The surface covered by this antibody Fv had two parts: a loop running into a short strand, and a helix bearing charged side chains and a tryptophan. It belonged to a PemK/MazF family toxin of a type II toxin-antitoxin system from Alcaligenaceae. All structures and binding outcomes here were computed, and none came from an assay.

Target sequence: MSGRGSLVTVAFQGDLGKPRPALIIQSDLLAEMQSVIVCPITSDIRDTAFRVTIEPNPANGLQSLSQVMVDKIATLSRSKIGKTIGQLDSERMRAVERTLLWVVGIA

Starting antibody: VH: EVQLVQSGAEVKKPGSSVKVSCKASGYNFTPSLIHWVRQAPGQGLEWIGEILAEIGGAKYNQKFKDRATLTVDKSTSTAYMELSSLRSEDTAVYYCARSYLSDPYGKFDVWGQGTLVTVSS VL: DIQMTQSPSSVSASVGDRVTITCKASQSISDYLAWYQQKPGKSPKLLIYKASTLQSGVPSRFSDSGSGTDFTLTISSLQPEDFATYFCQQDLLVVFTFGGGTKVEIK

Modelled complex:
Amino acid sequence: MSGRGSLVTVAFQGDLGKPRPALIIQSDLLAEMQSVIVCPITSDIRDTAFRVTIEPNPANGLQSLSQVMVDKIATLSRSKIGKTIGQLDSERMRAVERTLLWVVGIA
Amino acid sequence: EVQLVQSGAEVKKPGSSVKVSCKASGYNFTPSLIHWVRQAPGQGLEWIGEILAEIGGAKYNQKFKDRATLTVDKSTSTAYMELSSLRSEDTAVYYCARSYLSDPYGKFDVWGQGTLVTVSS
Amino acid sequence: DIQMTQSPSSVSASVGDRVTITCKASQSISDYLAWYQQKPGKSPKLLIYKASTLQSGVPSRFSDSGSGTDFTLTISSLQPEDFATYFCQQDLLVVFTFGGGTKVEIK
Repeated sequence: MSGRGSLVTVAFQGDLGKPRPALIIQSDLLAEMQSVIVCPITSDIRDTAFRVTIEPNPANGLQSLSQVMVDKIATLSRSKIGKTIGQLDSERMRAVERTLLWVVGIA
Repeated sequence: EVQLVQSGAEVKKPGSSVKVSCKASGYNFTPSLIHWVRQAPGQGLEWIGEILAEIGGAKYNQKFKDRATLTVDKSTSTAYMELSSLRSEDTAVYYCARSYLSDPYGKFDVWGQGTLVTVSS
Repeated sequence: DIQMTQSPSSVSASVGDRVTITCKASQSISDYLAWYQQKPGKSPKLLIYKASTLQSGVPSRFSDSGSGTDFTLTISSLQPEDFATYFCQQDLLVVFTFGGGTKVEIK
């Protein structure tokens, strides 16, 4: 089972069933729950405070320059999680965590 | 050239307020954080708070939360720090400094020149 | 808040000397430490971040070692332009906190 920091394929909405990458940010202490909390990943790069840029590498499994969309955090059924494609490094995870605190109003 | 340029020195009486400006140039202001840090004469550095330019959302050191207000004007790329109910111990140089929320390291890579605020009877 | 304790508060040294300054965090901050140099009447200048990475334009005589709670800034051969006050800063958690400073005096 993929845990926090894993990059996975996800079917976010019923838009033609095209899976896209997402980052699992849910605590591993919640591994028994039927849902998972993720941030979607896009290759449509924008200059905004609420995205964390990731260079593709073998460890993360991304194929192009991508951004974690921290402001688009979502809860999904585990049935919508497809393949595990890689793992995000600890420095990029920290950047996502710092950004998330602002997005959710904890600052 | 990346710069933060602050407003000039202020002399204030106890109980009044001061508003210090910090104008950014040479970079995209919107995705950045602006921090405010003060240094009393002969003392170390004390973090007051930070503001995210994109949304104007601010976080404060608890010590200053009731007296400090951070704002931004994106159209002029300017951050502001207002400190109310001034006391003599608020006499300090006030600095603005830049970082980025999405940087894993919260380092302050560019600093303003400082604004001396003197509070005296 | 994470307390940052710097020592010594001042040091007198001659040009060419090796100078060491220590910084201790009240809890582990991993490598989330920055060092600043401040000359009289000037704003602080970033020297080192990530506990070991030199900021662009900083001479190689400056270095840092340590992780977790104990960090050391070293100036391998003191130059006349290096007398200043040096501050460490933890950049792991708000509220961001600074050490009390170390004044490096020539002589």

Numbering is sequential along each chain, not by an antibody scheme. Antibody residues are marked heavy-chain or light-chain, and unmarked residues belong to the target. At the start, CDR-H1 and CDR-H2 covered the loop from Asp47 to Phe50, while CDR-H3 and the light chain met Glu91, Arg94 and Arg98 on the helix. Several heavy-chain residues surrounded Trp102. Each mutant was compared with the parent sequence, meaning the best design up to that point.

Heavy-chain Glu50Met replaced a CDR-H2 glutamate that rested against Trp102. Predicted affinity after this change was greatly reduced, and the parent sequence stood. The mutant could not be placed reliably on the target, so no contacts were available to explain the loss.

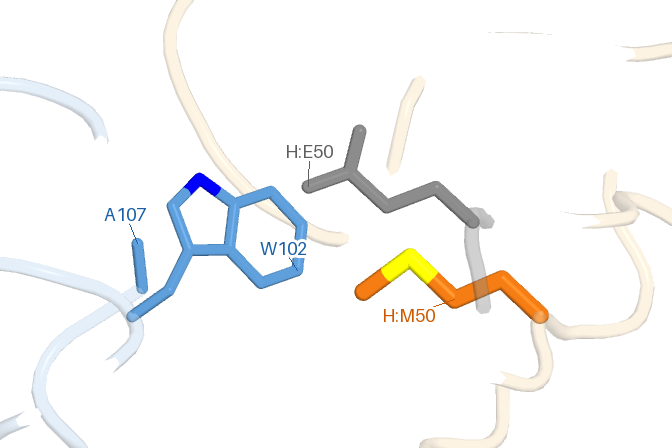
Heavy-chain Glu50Met, with the old side chain in gray, the new one in orange, and target Trp102 and Ala107 in blue. Dashes in these pictures mark polar contacts in a single prediction; some don't hold up in repeat predictions, and the text doesn't count them.

Light-chain Val94Leu and Phe96Ile altered two CDR-L3 residues that only grazed Ala107 and Arg98, respectively. Modeling suggested that the antibody gained affinity, and both changes entered the parent sequence. The leucine packed against Ala107, while the isoleucine made no lasting contact. Leucine's longer reach was a plausible cause, though this pair alone could not establish it.

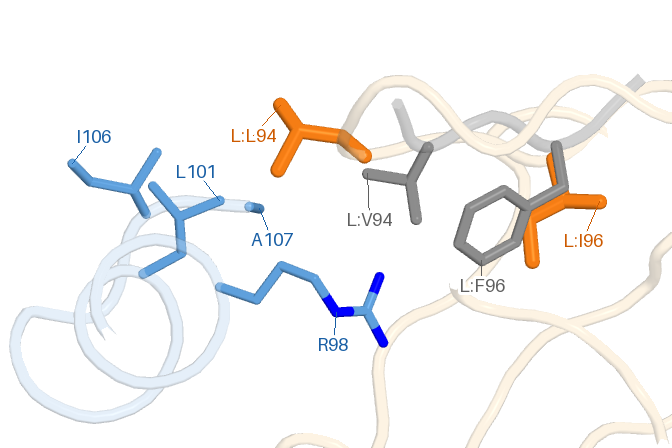
Light-chain Val94Leu and Phe96Ile with target Arg98, Leu101, Ile106 and Ala107.

Heavy-chain Gly106Gln came with light-chain Tyr32Gln. The CDR-H3 glycine had scarcely reached Arg98, and the CDR-L1 tyrosine had lain against Arg94. According to the model, the pair likely had little effect on binding, and it was not kept. The heavy-chain glutamine packed against Arg98, and the light-chain one both touched and hydrogen-bonded to Arg94. These added contacts may only have repaid the cost of immobilizing flexible polar side chains.

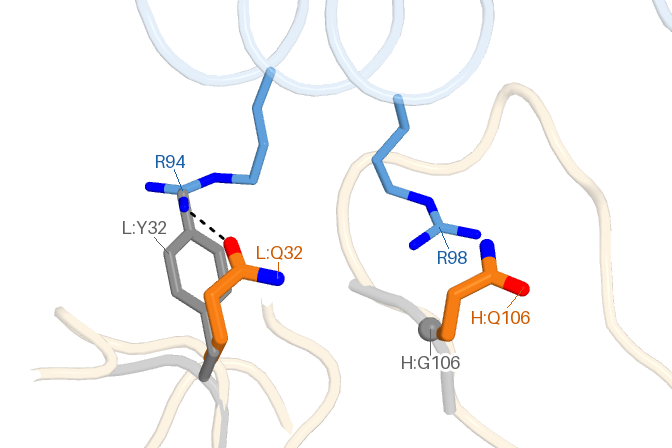
Light-chain Tyr32Gln and heavy-chain Gly106Gln with target Arg94 and Arg98.

Heavy-chain Ser102Asn and Gly106Ala both fell in CDR-H3. The serine had sat loosely among Arg51, Val52, Arg92, Ala95 and Thr99, and the glycine near Arg98. Predicted affinity improved, and both changes were carried forward. The asparagine hydrogen-bonded to the backbone of Thr48, Ala49 and Arg51 and packed against Ala49, whereas the new alanine still only brushed Arg98. An amide can both donate and accept hydrogen bonds, which probably suited this exposed backbone.

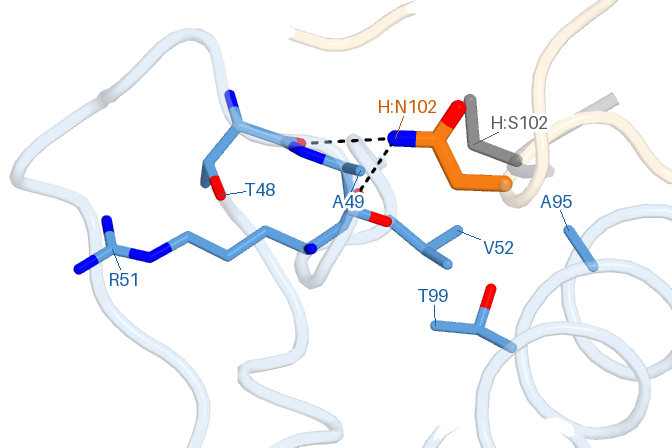
Heavy-chain Ser102Asn with target Thr48, Ala49, Arg51 and Val52.

Heavy-chain Ile55Thr and Asn102Trp replaced that asparagine and a CDR-H2 isoleucine lying against Phe50 and Trp102. Modeling suggested a large loss of affinity, and neither change was kept. The threonine held only Phe50, and the new tryptophan touched Ala49 without bonding to the backbone. Lost hydrogen bonds and thinner hydrophobic cover could each have contributed.

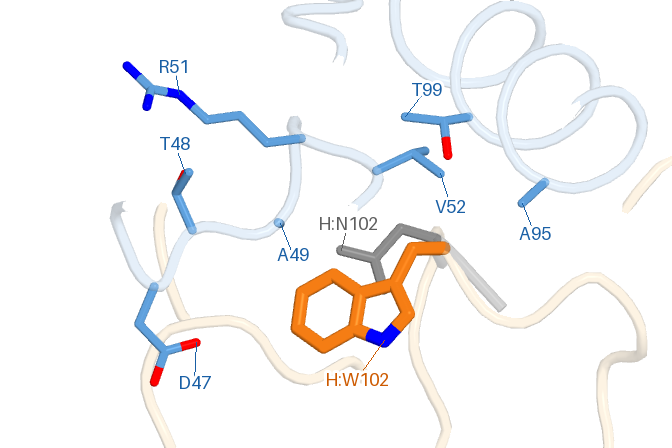
Heavy-chain Asn102Trp with target Asp47, Thr48, Ala49 and Arg51.

Heavy-chain Ile55Phe and Ala106Tyr put rings in place of the isoleucine on Phe50 and Trp102 and the alanine near Arg98. By the model's account, this likely diminished binding, and the parent sequence stayed. The tyrosine packed against Arg98, but the new phenylalanine missed Trp102, and heavy-chain Asn102 lost its hold on Ala49. The extra bulk may have displaced neighboring residues.

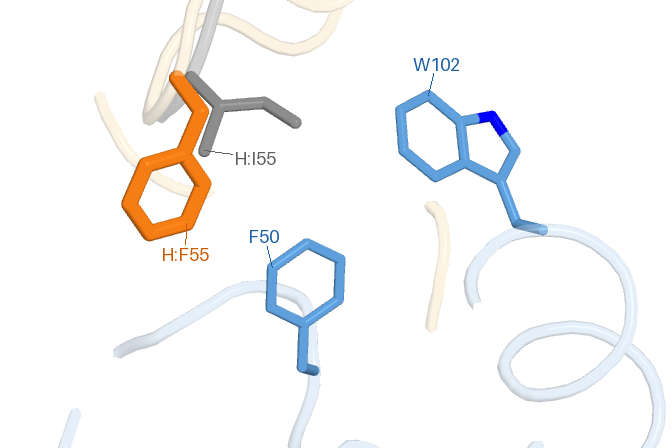
Heavy-chain Ile55Phe with target Phe50 and Trp102.

Light-chain Ile96Phe restored the starting residue where isoleucine had made no stable target contact. Computed affinity improved, and the mutant became the parent sequence. The phenylalanine made no stable contact either, so the contacts did not explain the gain; it may have supported the antibody's own loops. The result also pointed to light-chain Val94Leu as the useful half of the earlier pair.

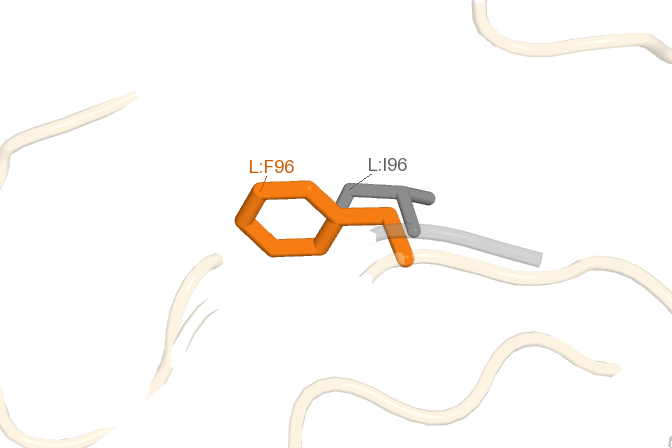
Light-chain Ile96Phe, with no target residue near enough to be drawn.

Light-chain Asp91Ile removed a CDR-L3 aspartate that held Arg94 through a salt bridge and a hydrogen bond from its own backbone. Modeling suggested that the antibody roughly retained its affinity, and the change was not adopted. The isoleucine had no steady partner, but heavy-chain Pro104 and Tyr105 gained packing on Ala95 and Glu91. Either this compensated, or the salt bridge had been worth little.

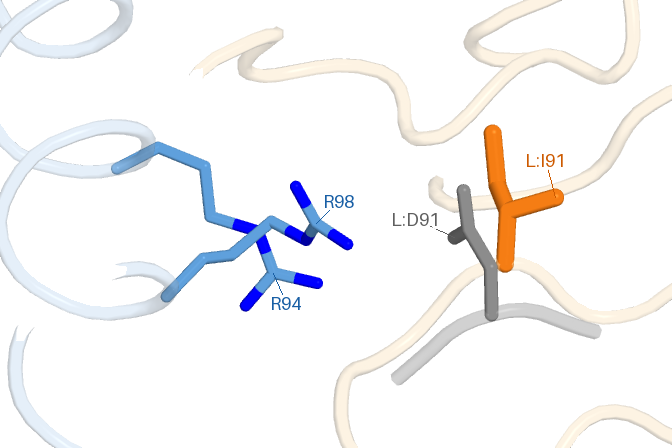
Light-chain Asp91Ile with target Arg94 and Arg98.

Heavy-chain Asn102Ser, made alone, removed the amide bonded to the backbone of Thr48, Ala49 and Arg51. According to the model, it likely diminished binding greatly, so asparagine stayed. The serine only skimmed its surroundings, apparently too short to make the same set of bonds. This isolated the asparagine's contribution, since heavy-chain Ala106 remained in place.

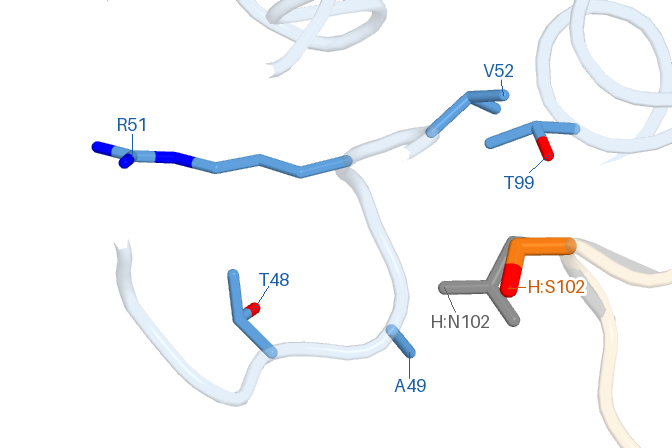
Heavy-chain Asn102Ser with target Thr48, Ala49, Arg51, Val52 and Thr99.

Heavy-chain Asn102Asp put a charge on the backbone-binding residue, while light-chain Leu93Asn replaced a CDR-L3 leucine at the fringe of Leu101 and Ala107. Predicted affinity was reduced, and the pair was dropped. The aspartate gave up the former bonds for the Thr53 backbone and a salt bridge with Arg92, and the new light-chain asparagine found no steady partner. A carboxylate cannot donate hydrogen bonds, which may explain why similar shape was not enough.

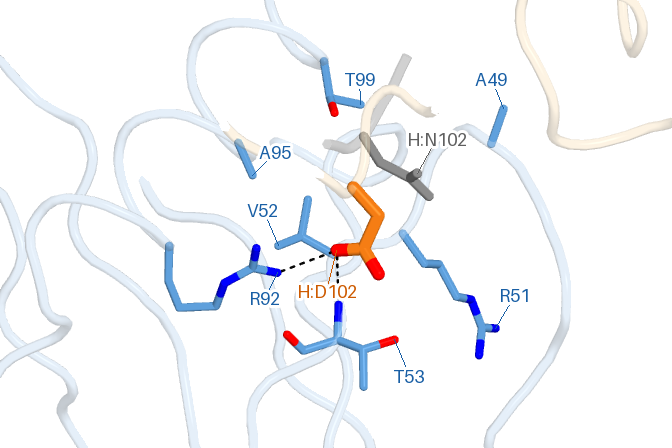
Heavy-chain Asn102Asp with target Ala49, Arg51, Thr53 and Arg92.

Heavy-chain Pro31Ile was paired with light-chain Leu94Val. The CDR-H1 proline had rested on Asp47 and Thr48, and the leucine by now touched Arg98, Trp102 and Ala107. Modeling suggested that the antibody lost affinity, and the parent sequence stood. The isoleucine kept the proline's partners, but the valine made no lasting contact, so the shorter light-chain residue seemed the likelier cause.

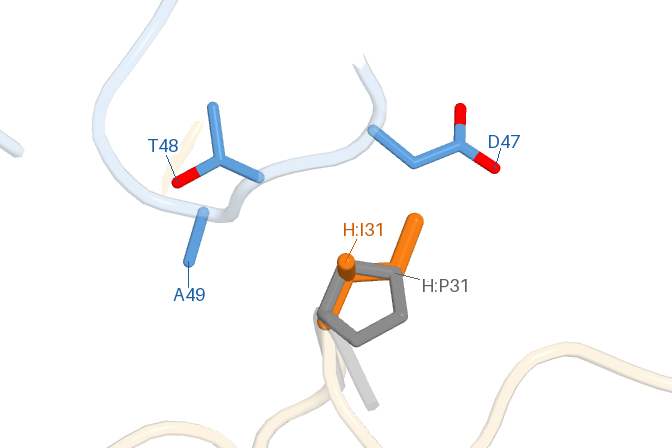
Heavy-chain Pro31Ile with target Asp47, Thr48 and Ala49.

Heavy-chain Asn102Val exchanged the amide on the target's backbone for a branched hydrocarbon. In the model, this likely weakened binding by a large margin, and it was not kept. The valine packed against Val52 and Thr99, but nonpolar contact apparently could not replace the hydrogen bonds.

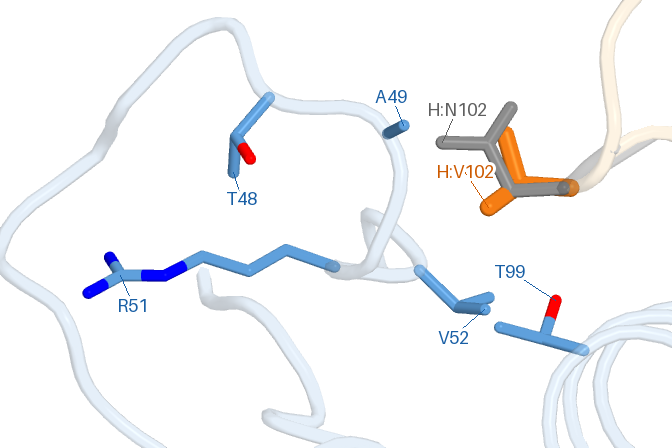
Heavy-chain Asn102Val with target Ala49, Arg51, Val52 and Thr99.

Heavy-chain Pro31Leu and Pro104Ile removed two prolines. The first lay on Asp47 and Thr48; the second, in CDR-H3, touched Glu91 and Arg94 and bonded to the latter through its backbone. Predicted affinity fell sharply, and both prolines stayed. The leucine kept the same partners, while the isoleucine touched Glu91 and Arg92 but lost Arg94. Heavy-chain Asn28 and Glu50 also lost their hydrogen bonds to Asp47 and Trp102. Proline restricts the backbone, so either loop may have depended on it for shape.

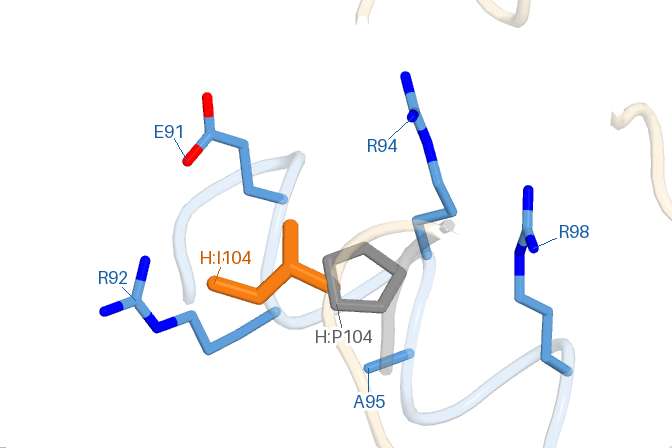
Heavy-chain Pro104Ile with target Glu91, Arg92, Arg94, Ala95 and Arg98.

Heavy-chain Ile55Lys and light-chain Asp91Trp replaced the isoleucine on Phe50 and Trp102 and the aspartate paired with Arg94. Modeling suggested a large loss of affinity, and the mutant was set aside. The lysine kept only Phe50, and the new tryptophan hardly met Arg94 or Arg98. Since the aspartate had been replaceable earlier, the likelier causes were a charge on the aromatic patch or the tryptophan's bulk.

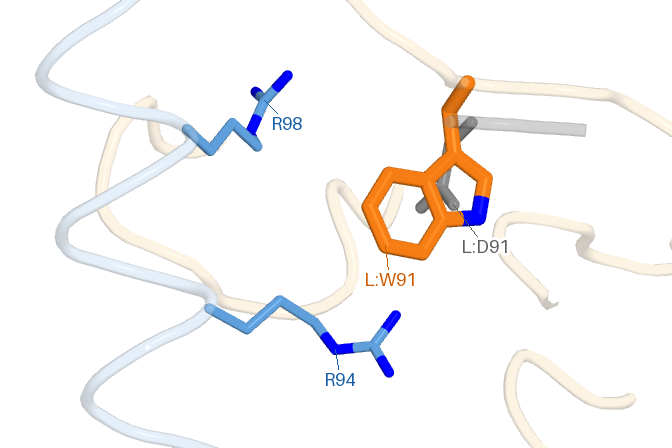
Light-chain Asp91Trp with target Arg94 and Arg98.

Heavy-chain Pro31Thr and light-chain Leu94Val changed the proline on Asp47 and Thr48 and the leucine on Arg98, Trp102 and Ala107. By the model's account, they likely diminished binding, and neither was kept. The threonine preserved the loop contacts, while the valine again seemed too short to reach the target. Light-chain Asp91 also let go of Arg94.

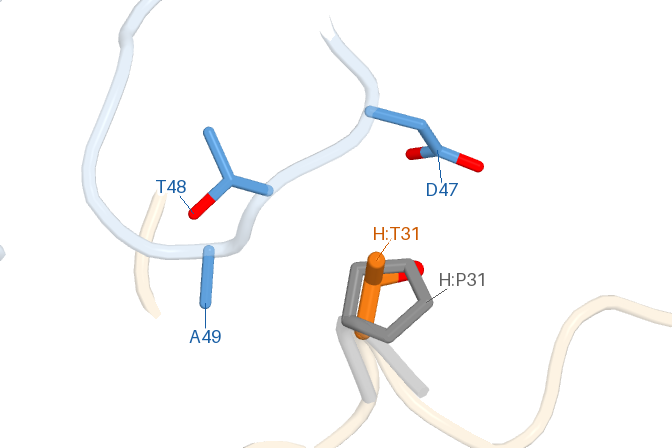
Heavy-chain Pro31Thr with target Asp47, Thr48 and Ala49.

Heavy-chain Asn102Ser and Asp103Glu altered the backbone-binding asparagine and its neighbor, whose own backbone bonded to Arg98. Computed affinity was reduced, and the parent sequence remained. The glutamate kept that bond, and the serine touched Val52 and bonded only to the Arg51 backbone. The loss was milder than with serine alone, so the glutamate may have helped the loop settle differently.

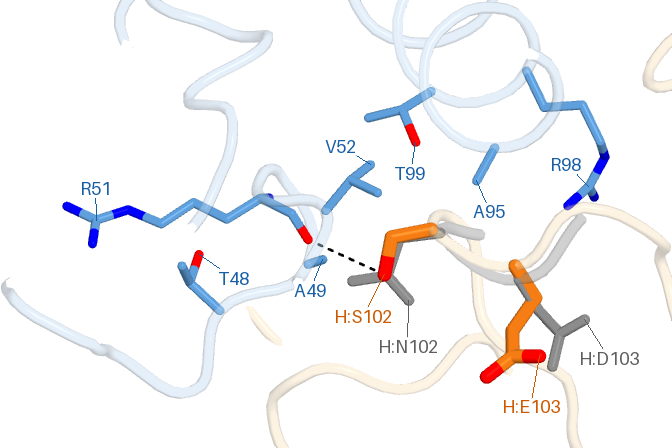
Heavy-chain Asn102Ser and Asp103Glu with target Ala49, Arg51, Val52 and Arg98.

Heavy-chain Pro31Ser and light-chain Leu94Trp replaced the proline against Asp47 and Thr48 and the leucine against Arg98, Trp102 and Ala107. Modeling suggested that affinity declined, and the pair was dropped. The serine hydrogen-bonded to Asp47 but lost Thr48, and the new tryptophan reached only Ala107. Its broad ring perhaps could not fit where leucine had.

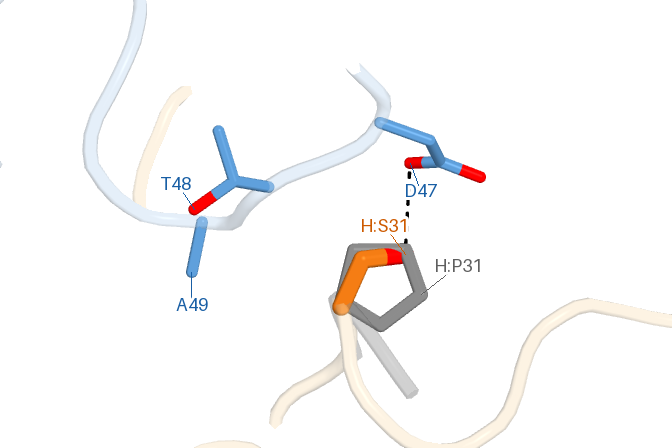
Heavy-chain Pro31Ser with target Asp47, Thr48 and Ala49.

Heavy-chain Pro31Thr and light-chain Leu94Ile changed the same two residues, one on the target loop and one spanning Arg98, Trp102 and Ala107. According to the model, this likely diminished binding, and the parent sequence stood. The threonine kept Asp47 and Thr48, but the isoleucine held only Ala107. Branching nearer the backbone may have spoiled the fit, although a cost from losing proline could not be excluded.

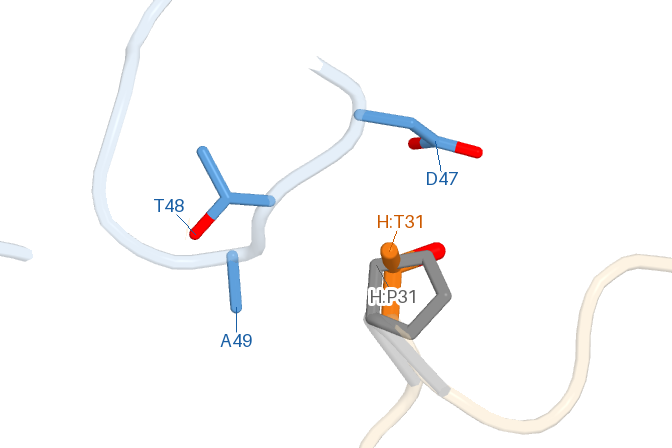
Heavy-chain Pro31Thr beside target Asp47, Thr48 and Ala49.

The best design overall was the parent sequence formed when light-chain Phe96 was restored. It differed from the start by heavy-chain Ser102Asn and Gly106Ala and light-chain Val94Leu, and it was predicted to bind far better, with a confidently modeled interface.

Final antibody: VH: EVQLVQSGAEVKKPGSSVKVSCKASGYNFTPSLIHWVRQAPGQGLEWIGEILAEIGGAKYNQKFKDRATLTVDKSTSTAYMELSSLRSEDTAVYYCARSYLNDPYAKFDVWGQGTLVTVSS VL: DIQMTQSPSSVSASVGDRVTITCKASQSISDYLAWYQQKPGKSPKLLIYKASTLQSGVPSRFSDSGSGTDFTLTISSLQPEDFATYFCQQDLLLVFTFGGGTKVEIK

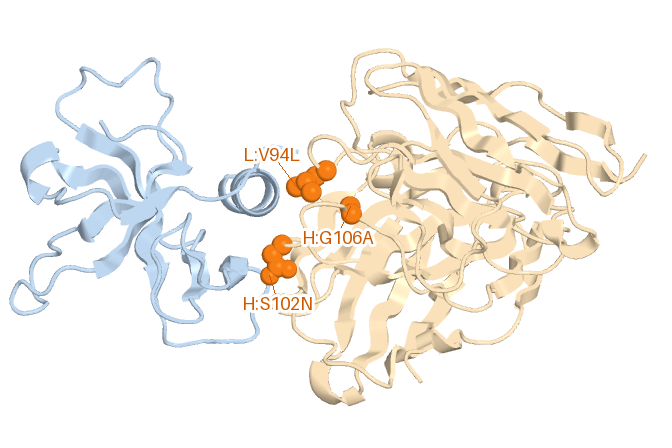
The whole final complex, with the target in pale blue, the antibody in pale orange, and side chains that differ from the start as orange spheres.

The predictions most clearly favored asparagine at heavy-chain 102, where its amide paired with the backbone of Thr48, Ala49 and Arg51. Every mutant that put a smaller, acidic, aliphatic or aromatic residue there fared worse. Around Phe50 and Trp102, the favored design used aliphatic side chains: heavy-chain Leu52, Ile55 and Leu101, and light-chain Leu94, which also reached Arg98 and Ala107. Heavy-chain Glu50 added a hydrogen bond to Trp102 and was strongly preferred to methionine.

On the charged part of the helix, heavy-chain Tyr105 and light-chain Lys50 gave Glu91 polar partners, heavy-chain Pro104 and light-chain Tyr32 held Arg94, and the backbone of heavy-chain Asp103 met Arg98. The salt bridge from light-chain Asp91 appeared dispensable, whereas phenylalanine was preferred to isoleucine at light-chain 96 despite making no steady contact. With the caution that the evidence came from paired changes, the predictions also favored keeping heavy-chain Pro31 and Pro104, avoiding polar, charged or aromatic residues at heavy-chain 55, and avoiding anything shorter, bulkier or differently branched than leucine at light-chain 94.